# Redesigning a minibinder for a Thermotogaceae protein

Our target was a C_GCAxxG_C_C family protein from a Thermotogaceae bacterium.

Target sequence: MQITVVNRALSLFSEGYSCSQSVALAFLENSLPPSVVAALSASFGGGMGRSGQTCGAISGAVMVIGYYYGQRVPFEAEKKERAYGLVQQWVKAFNAEFGHTTCNGLIGVDVADEAQRARAREQGLFDARCPRFVQRAAELTHQLLIKHPIAYPR

Starting binder sequence: GDDAELEALLNSAEMREDFPEARELVERSKNPEAKRRFLRLTRKAIDGESTSEDLAAYIEDRRILAQ

Predicted structure:
Amino acid sequence: MQITVVNRALSLFSEGYSCSQSVALAFLENSLPPSVVAALSASFGGGMGRSGQTCGAISGAVMVIGYYYGQRVPFEAEKKERAYGLVQQWVKAFNAEFGHTTCNGLIGVDVADEAQRARAREQGLFDARCPRFVQRAAELTHQLLIKHPIAYPR
Amino acid sequence: GDDAELEALLNSAEMREDFPEARELVERSKNPEAKRRFLRLTRKAIDGESTSEDLAAYIEDRRILAQ
Repeated sequence: MQITVVNRALSLFSEGYSCSQSVALAFLENSLPPSVVAALSASFGGGMGRSGQTCGAISGAVMVIGYYYGQRVPFEAEKKERAYGLVQQWVKAFNAEFGHTTCNGLIGVDVADEAQRARAREQGLFDARCPRFVQRAAELTHQLLIKHPIAYPR
Repeated sequence: GDDAELEALLNSAEMREDFPEARELVERSKNPEAKRRFLRLTRKAIDGESTSEDLAAYIEDRRILAQ
């Protein structure tokens, strides 16, 4: 009856949320105000606002890892180093599966170039590929959260 | 739930290899109902069946048990 957290991310993506919003909301909407989560994650689509950089699904996952494990005040070195290590493991797993971590690499065009982006969209490359990136990012994030004790009380 | 199924989970290779901290927390707990509740959430998580609410509850119960 109830939707899994991974399927929640995919459902949000199908409703028109960005890949970064979809991952961040799926994991944080019951811990933080959803409007705040959506706002903070809003501009990472298209690899940081269509600059073709880091995939938005990765950025969304990194926000989730940061919320649960990261430094919240200066000089919490153990939390900072642990969170960075978890991000490194997460990114390594994603990259091992897809061979790329940037929107440009994952789609195969320069997303910042309007003509190339339009051609990729007409060819259906975003629709064919990005749901899988969202799905896998949510799966990796879920596995990370269940295996590693969190740094903060709620 | 089924106590035999939850005990099988606790003794499983998955718990020993992938969730050693969670296994230790369960083994040292003296509250049978808290152990069952946490193991049920763990089963859902391992099987990829957690809702967002289940995951939040799993994270909270793990934190409480670690105290």

Every structure and outcome that follows was predicted by computer, and none was measured in an assay.

## 1. E21→F + L55→K + R62→Y

The first design changed binder E21 in helix 3, along with L55 and R62 in helix 5. The starting binder had no reliable placement on the target, so we could assign these residues no contacts. The modelled interface deteriorated. Placement remained uncertain, leaving no structural explanation, and the starting sequence stayed as our baseline.

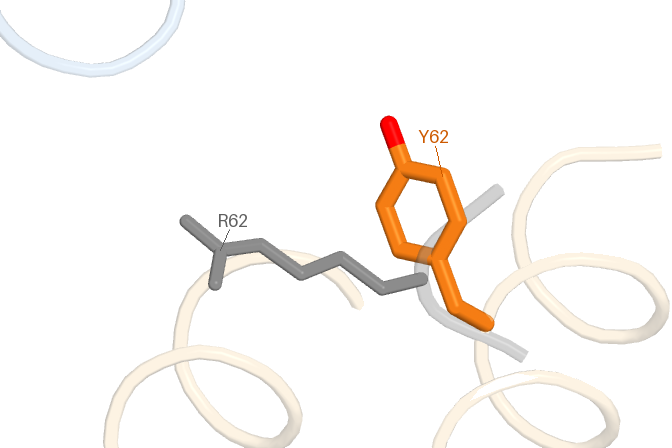
Binder R62→Y, with the old binder overlaid on the new pose, the old side chain gray and the new one orange; target residues, blue in other close-ups, are too distant to appear. Only one of the repeated predictions is pictured each time, with dashes for its possible hydrogen bonds; the text counts only contacts that most of the models share.

## 2. S50→A + S52→L

Two binder serines, neither with a known partner, became hydrophobic: S50 in a loop and S52 in helix 5. Again the modelled interface deteriorated. Without a trustworthy pose, we could not say why.

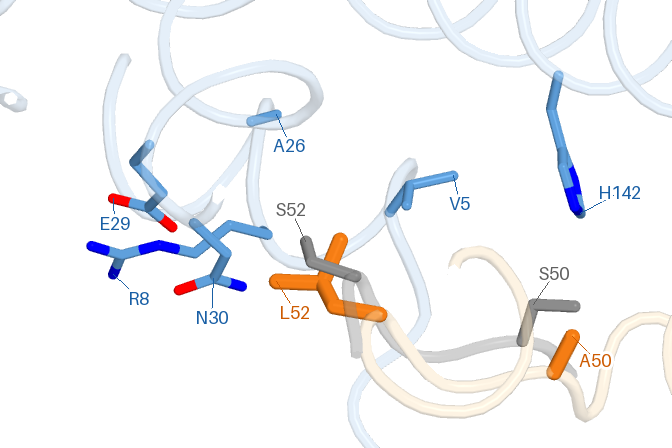
Binder S52→L + S50→A, with target V5, R8, A26, E29, N30 and H142.

## 3. S50→N

Here binder S50, its contacts unknown, was changed alone to another polar residue. This design also saw the modelled interface deteriorate, with no dependable contacts to explain it.

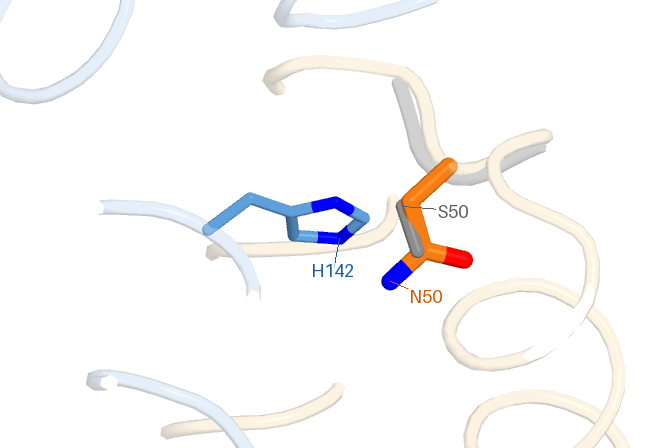
Binder S50→N, with target H142.

## 4. G48→V + L55→N

The binder's loop glycine gained a branched side chain, while L55 turned polar. Neither had established contacts. Together, the substitutions made the modelled interface deteriorate. The pose stayed unresolved, and their effects could not be separated.

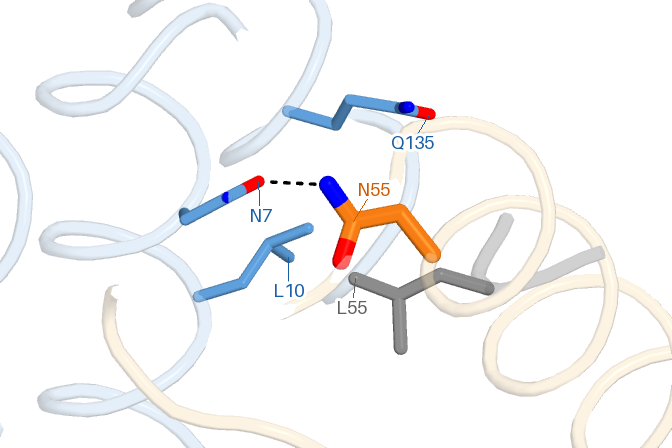
Binder L55→N, with the old binder overlaid on the new pose, beside target N7, L10 and Q135.

## 5. G48→T

Binder G48, still without an assigned partner, became threonine. The modelled interface deteriorated, and no clear pose emerged. A branched residue may have restricted a backbone shape that glycine allowed.

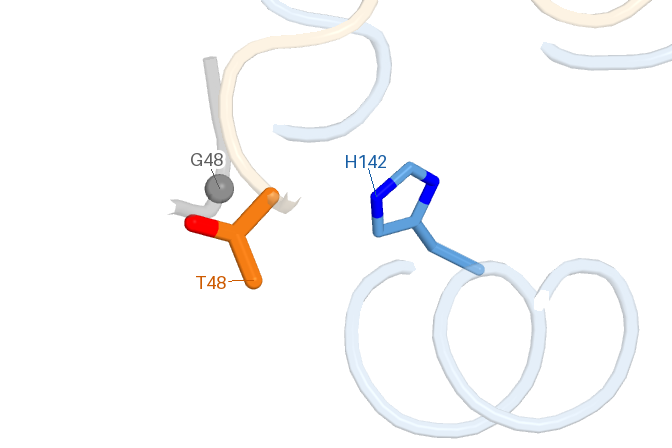
Binder G48→T, with target H142.

## 6. F19→L

In another binder loop, F19, also without known contacts, traded its aromatic ring for leucine. The modelled interface improved, and this design became the baseline. We now had a credible pose, with L19 resting against target I146. The smaller aliphatic side chain may have fitted that hydrophobic neighbour more easily than a rigid ring.

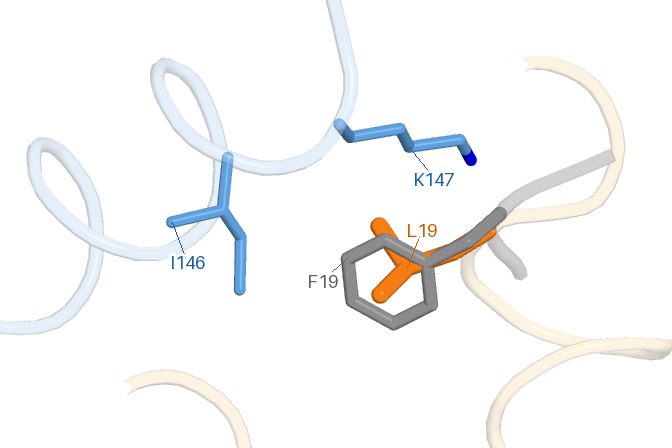
Binder F19→L, with target I146 and K147.

## 7. Y58→L

Leucine next replaced binder Y58 in helix 5, which lay against target I146 and hydrogen-bonded to its backbone. The modelled interface deteriorated sharply, and the pose became uncertain. Leucine kept the hydrophobic character, so the likely loss was tyrosine's reach, ring or hydroxyl.

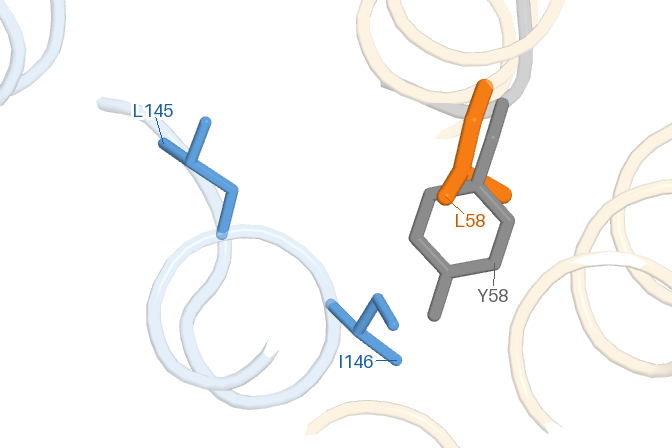
Binder Y58→L, with target L145 and I146.

## 8. L19→R

Binder L19, the neighbour of target I146, became arginine. A large deterioration of the modelled interface followed, with no reliable placement. A long, positive side chain probably suited neither that hydrophobic contact nor nearby target K147.

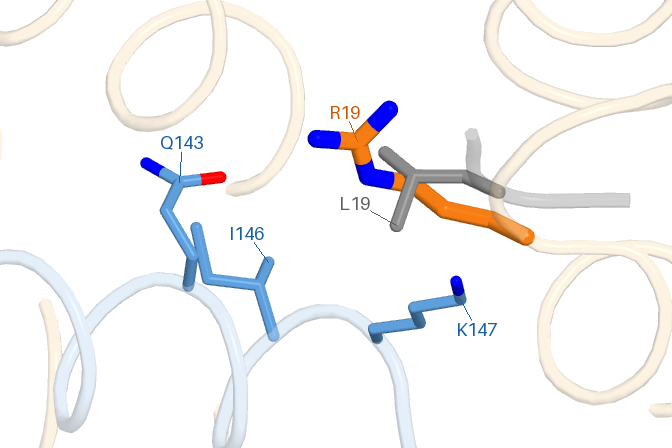
Binder L19→R, with target Q143, I146 and K147.

## 9. E21→V + A45→G + L55→Y

Before these substitutions, binder E21 grazed target K147 and P149, binder A45 in helix 4 met target I146, and binder L55 nestled against target F27, H142 and L145. The modelled interface deteriorated severely, and the binder could no longer be placed with confidence. Glycine might have loosened the helix, or tyrosine crowded the leucine site, but neither was tested alone.

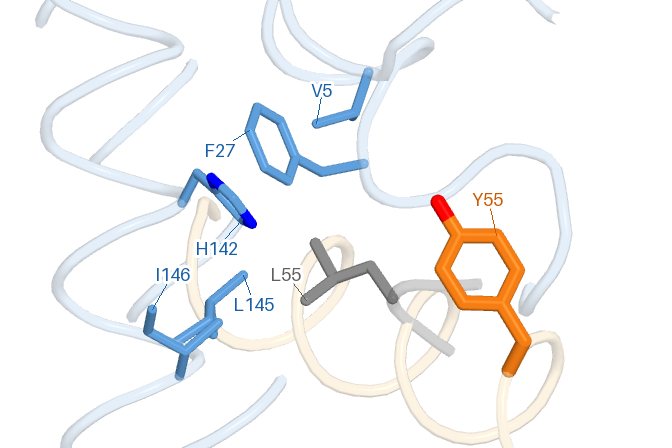
Binder L55→Y, overlaid on the baseline pose, with target V5, F27, H142, L145 and I146.

## 10. K35→A + R62→A

Two positive binder residues were trimmed to alanine. K35 in helix 4 had no lasting target contact, whereas R62 touched target P149 and hydrogen-bonded to the backbone of target I146 and K147. The modelled interface improved greatly, and both substitutions entered the baseline.

Binder A62 kept the contact with target P149, and the pose shifted. Binder E21 gained a salt bridge to target R82, a hydrogen bond to target H148 and contact with target P149. Meanwhile, binder S50, T51 and S52 lost interactions with target V5, Q2 and A26, respectively. Removing arginine's bulk plausibly let the binder settle into an arrangement worth more than the lost hydrogen bonds, although we could not exclude a role for K35→A.

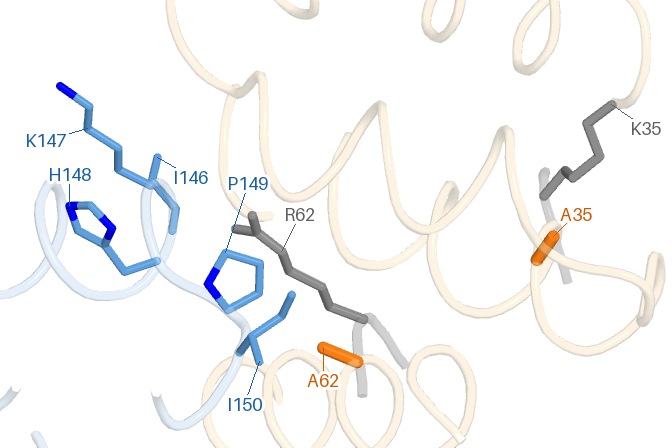
Binder R62→A + K35→A, with target I146, K147, H148, P149 and I150.

## 11. E27→L + D61→E + R63→W

Binder E27 in helix 3 and D61 in helix 5 made no persistent target contacts, and R63, also in helix 5, only brushed target Y68 and A151. With all three replaced, the modelled interface improved, giving us a new baseline.

Binder W63 now lay against target P153, and binder I59 exchanged its contact with target L145 for one with A151. Binder L27 and E61 still had no steady partners. Aromatic rings often sit well against proline, which offered a plausible explanation, but the gain belonged to the three substitutions together.

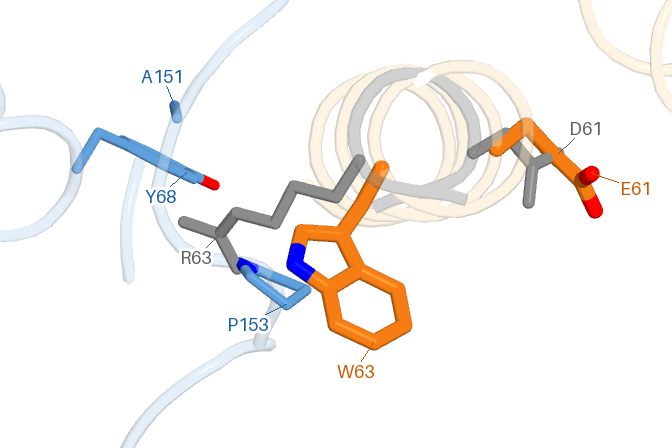
Binder R63→W + D61→E, with target Y68, A151 and P153.

## 12. E21→D + L25→S + G48→W

In the baseline, binder E21 engaged target R82, H148 and P149, while its helix 3 neighbour L25 touched target P149 and I150. Binder G48 hydrogen-bonded through its backbone to target T4. Replacing them made the modelled interface deteriorate badly, leaving no dependable pose. A shorter acid, a lost hydrophobic contact or a bulky loop residue could each have contributed.

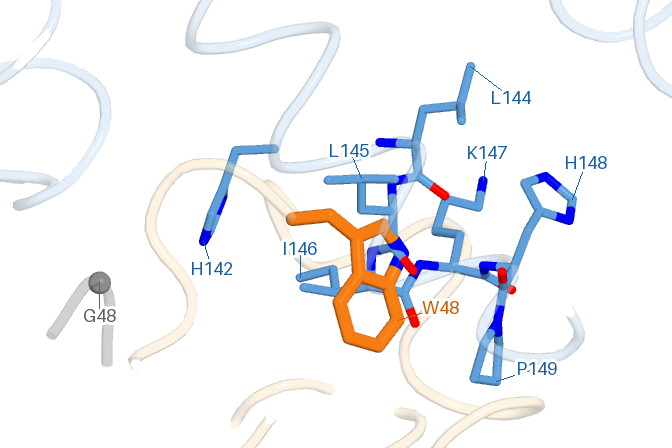
Binder G48→W, overlaid on the baseline pose, with target H142 and L144 through P149.

## 13. S52→Q

Binder S52, which touched target F27 and hydrogen-bonded to target N30, was lengthened to glutamine. The modelled interface deteriorated.

Yet Q52 contacted target A26, F27, L28 and N30, with hydrogen bonds to target F27, N30 and S31. Binder E53, however, stopped resting against target N30. The contacts did not readily explain the outcome, though confining a longer, flexible polar side chain may have cost more than it returned.

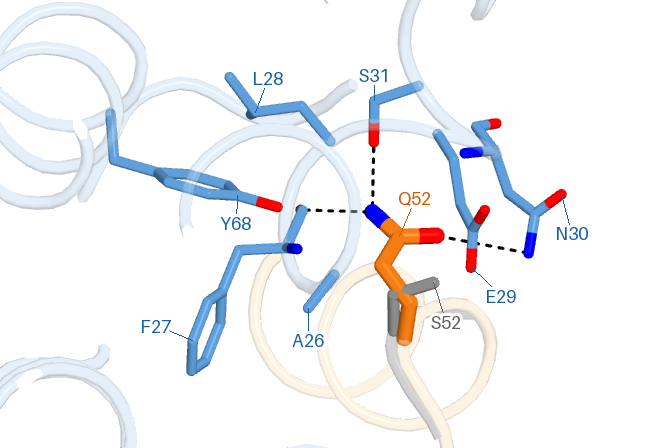
Binder S52→Q, with target A26 through S31 and Y68.

## 14. E49→A

Alanine replaced binder E49, a loop residue in only glancing contact with target T4. The modelled interface deteriorated steeply, and the placement became unreliable. So faint a contact could hardly account for that; perhaps the glutamate supported the loop's shape or the binder's charge balance.

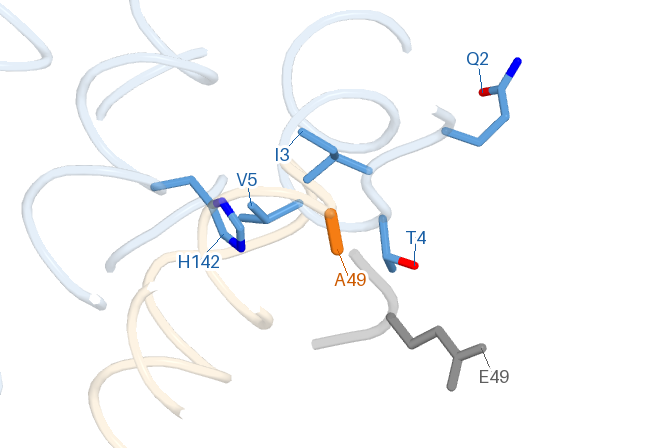
Binder E49→A, overlaid on the baseline pose, with target Q2, I3, T4, V5 and H142.

## 15. G48→M

This design put methionine at binder G48, whose backbone hydrogen-bonded to target T4. The result was a major deterioration of the modelled interface, with no convincing pose. As with threonine earlier, adding a side chain may have disturbed a loop geometry that depended on glycine.

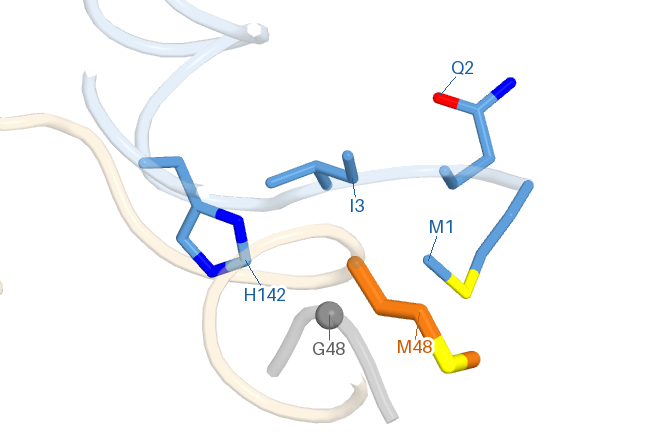
Binder G48→M, overlaid on the baseline pose, with target M1, Q2, I3 and H142.

## 16. L55→A

Binder L55, now seated against target V5, F27 and H142, was shortened to alanine. The modelled interface deteriorated greatly, and the pose lost its certainty. Alanine probably left this largely hydrophobic site underfilled. Lysine, asparagine and tyrosine had also appeared here in poorer designs, though always alongside other substitutions.

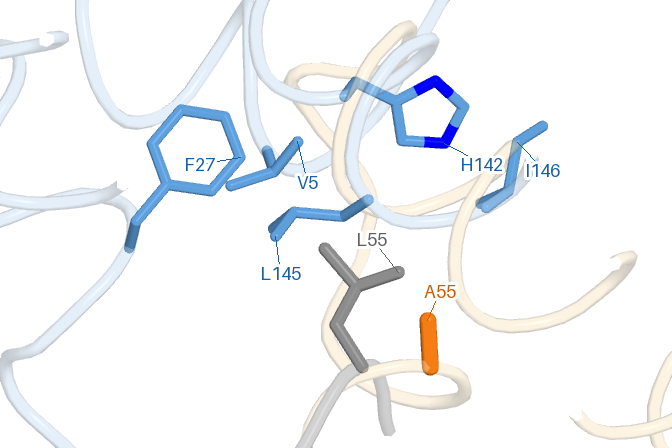
Binder L55→A, overlaid on the baseline pose, with target V5, F27, H142, L145 and I146.

## 17. G48→K + S50→L

Both substitutions fell in the binder loop, where G48 bonded to target T4 and S50 lightly touched target T4 and V5. The modelled interface deteriorated by a wide margin.

Binder L50 gained a backbone hydrogen bond to target V5 and contact with target I146, but binder K48 merely skimmed target T4. Binder L19, S52 and I59 also lost contacts with target K147, F27 and A151, respectively. Losing glycine was a likely contributor, given its other replacements.

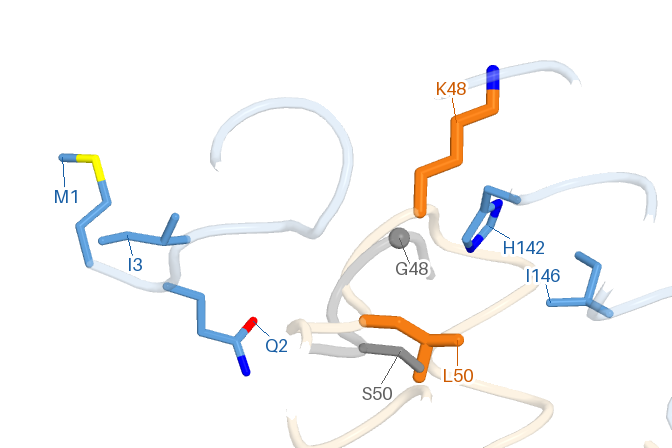
Binder S50→L + G48→K, with target M1, Q2, I3, H142 and I146.

## 18. E53→R + I59→A

In helix 5, binder E53 touched target N30 and formed a salt bridge with target R154, while binder I59 leaned on target Y68 and A151. Once both were replaced, the modelled interface deteriorated heavily, and no reliable pose remained. Charge repulsion and lost hydrophobic contact were both plausible causes.

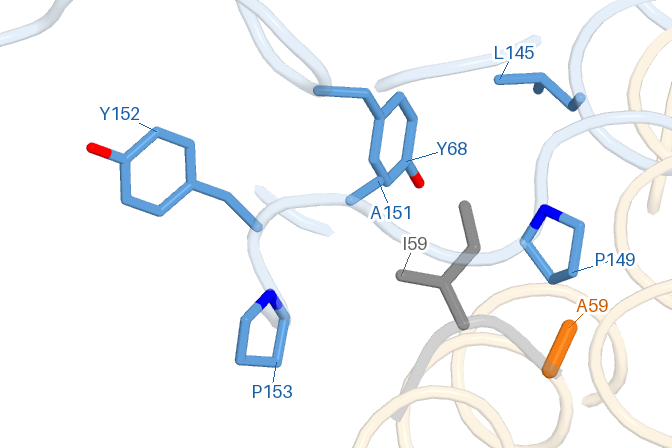
Binder I59→A, overlaid on the baseline pose, with target Y68, L145, P149, A151, Y152 and P153.

## What the predictions favoured

Design 11 was the best overall, carrying F19→L + E27→L + K35→A + D61→E + R62→A + R63→W. Its interface was modelled with confidence and was greatly improved over the start.

Final binder sequence: GDDAELEALLNSAEMREDLPEARELVLRSKNPEAARRFLRLTRKAIDGESTSEDLAAYIEEAWILAQ

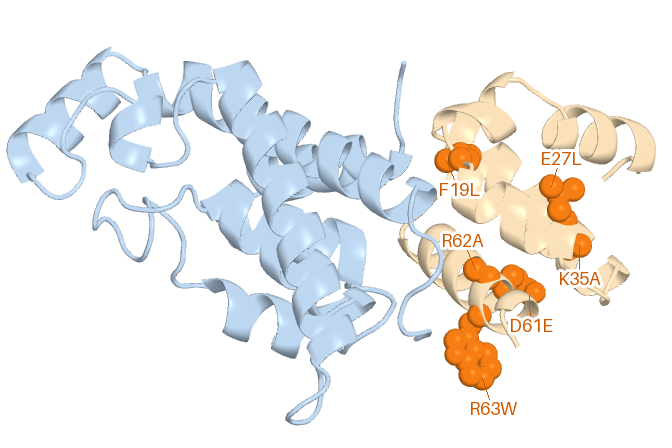
The final complex, with the target pale blue, the binder pale orange and side chains that differ from the start as orange spheres.

So what did this target want? The predictions favoured well-fitted hydrophobic contacts along its C-terminal stretch. Binder L19, A45 and Y58 surrounded target I146, with the tyrosine also bonding to its backbone, and binder L25, F38 and a small A62 met target P149. Binder I59 covered target Y68 and A151, an aromatic W63 met target P153, and binder L55 filled the site at target V5, F27 and H142. Single substitutions supported L19, L55 and Y58 most directly.

The favoured design also paired acids with the target's arginines: binder E21 with target R82, and binder E53 and E60 with target R154. It kept glycine at binder position 48 for backbone bonding to target T4, glutamate at 49 and a compact serine at 52.

The predictions argued against giving binder position 48 a side chain, putting phenylalanine or arginine at 19, or trimming E49, L55 or Y58. They also warned against chasing contacts for their own sake, since glutamine at 52 reached more of the target and still gave a poorer modelled interface.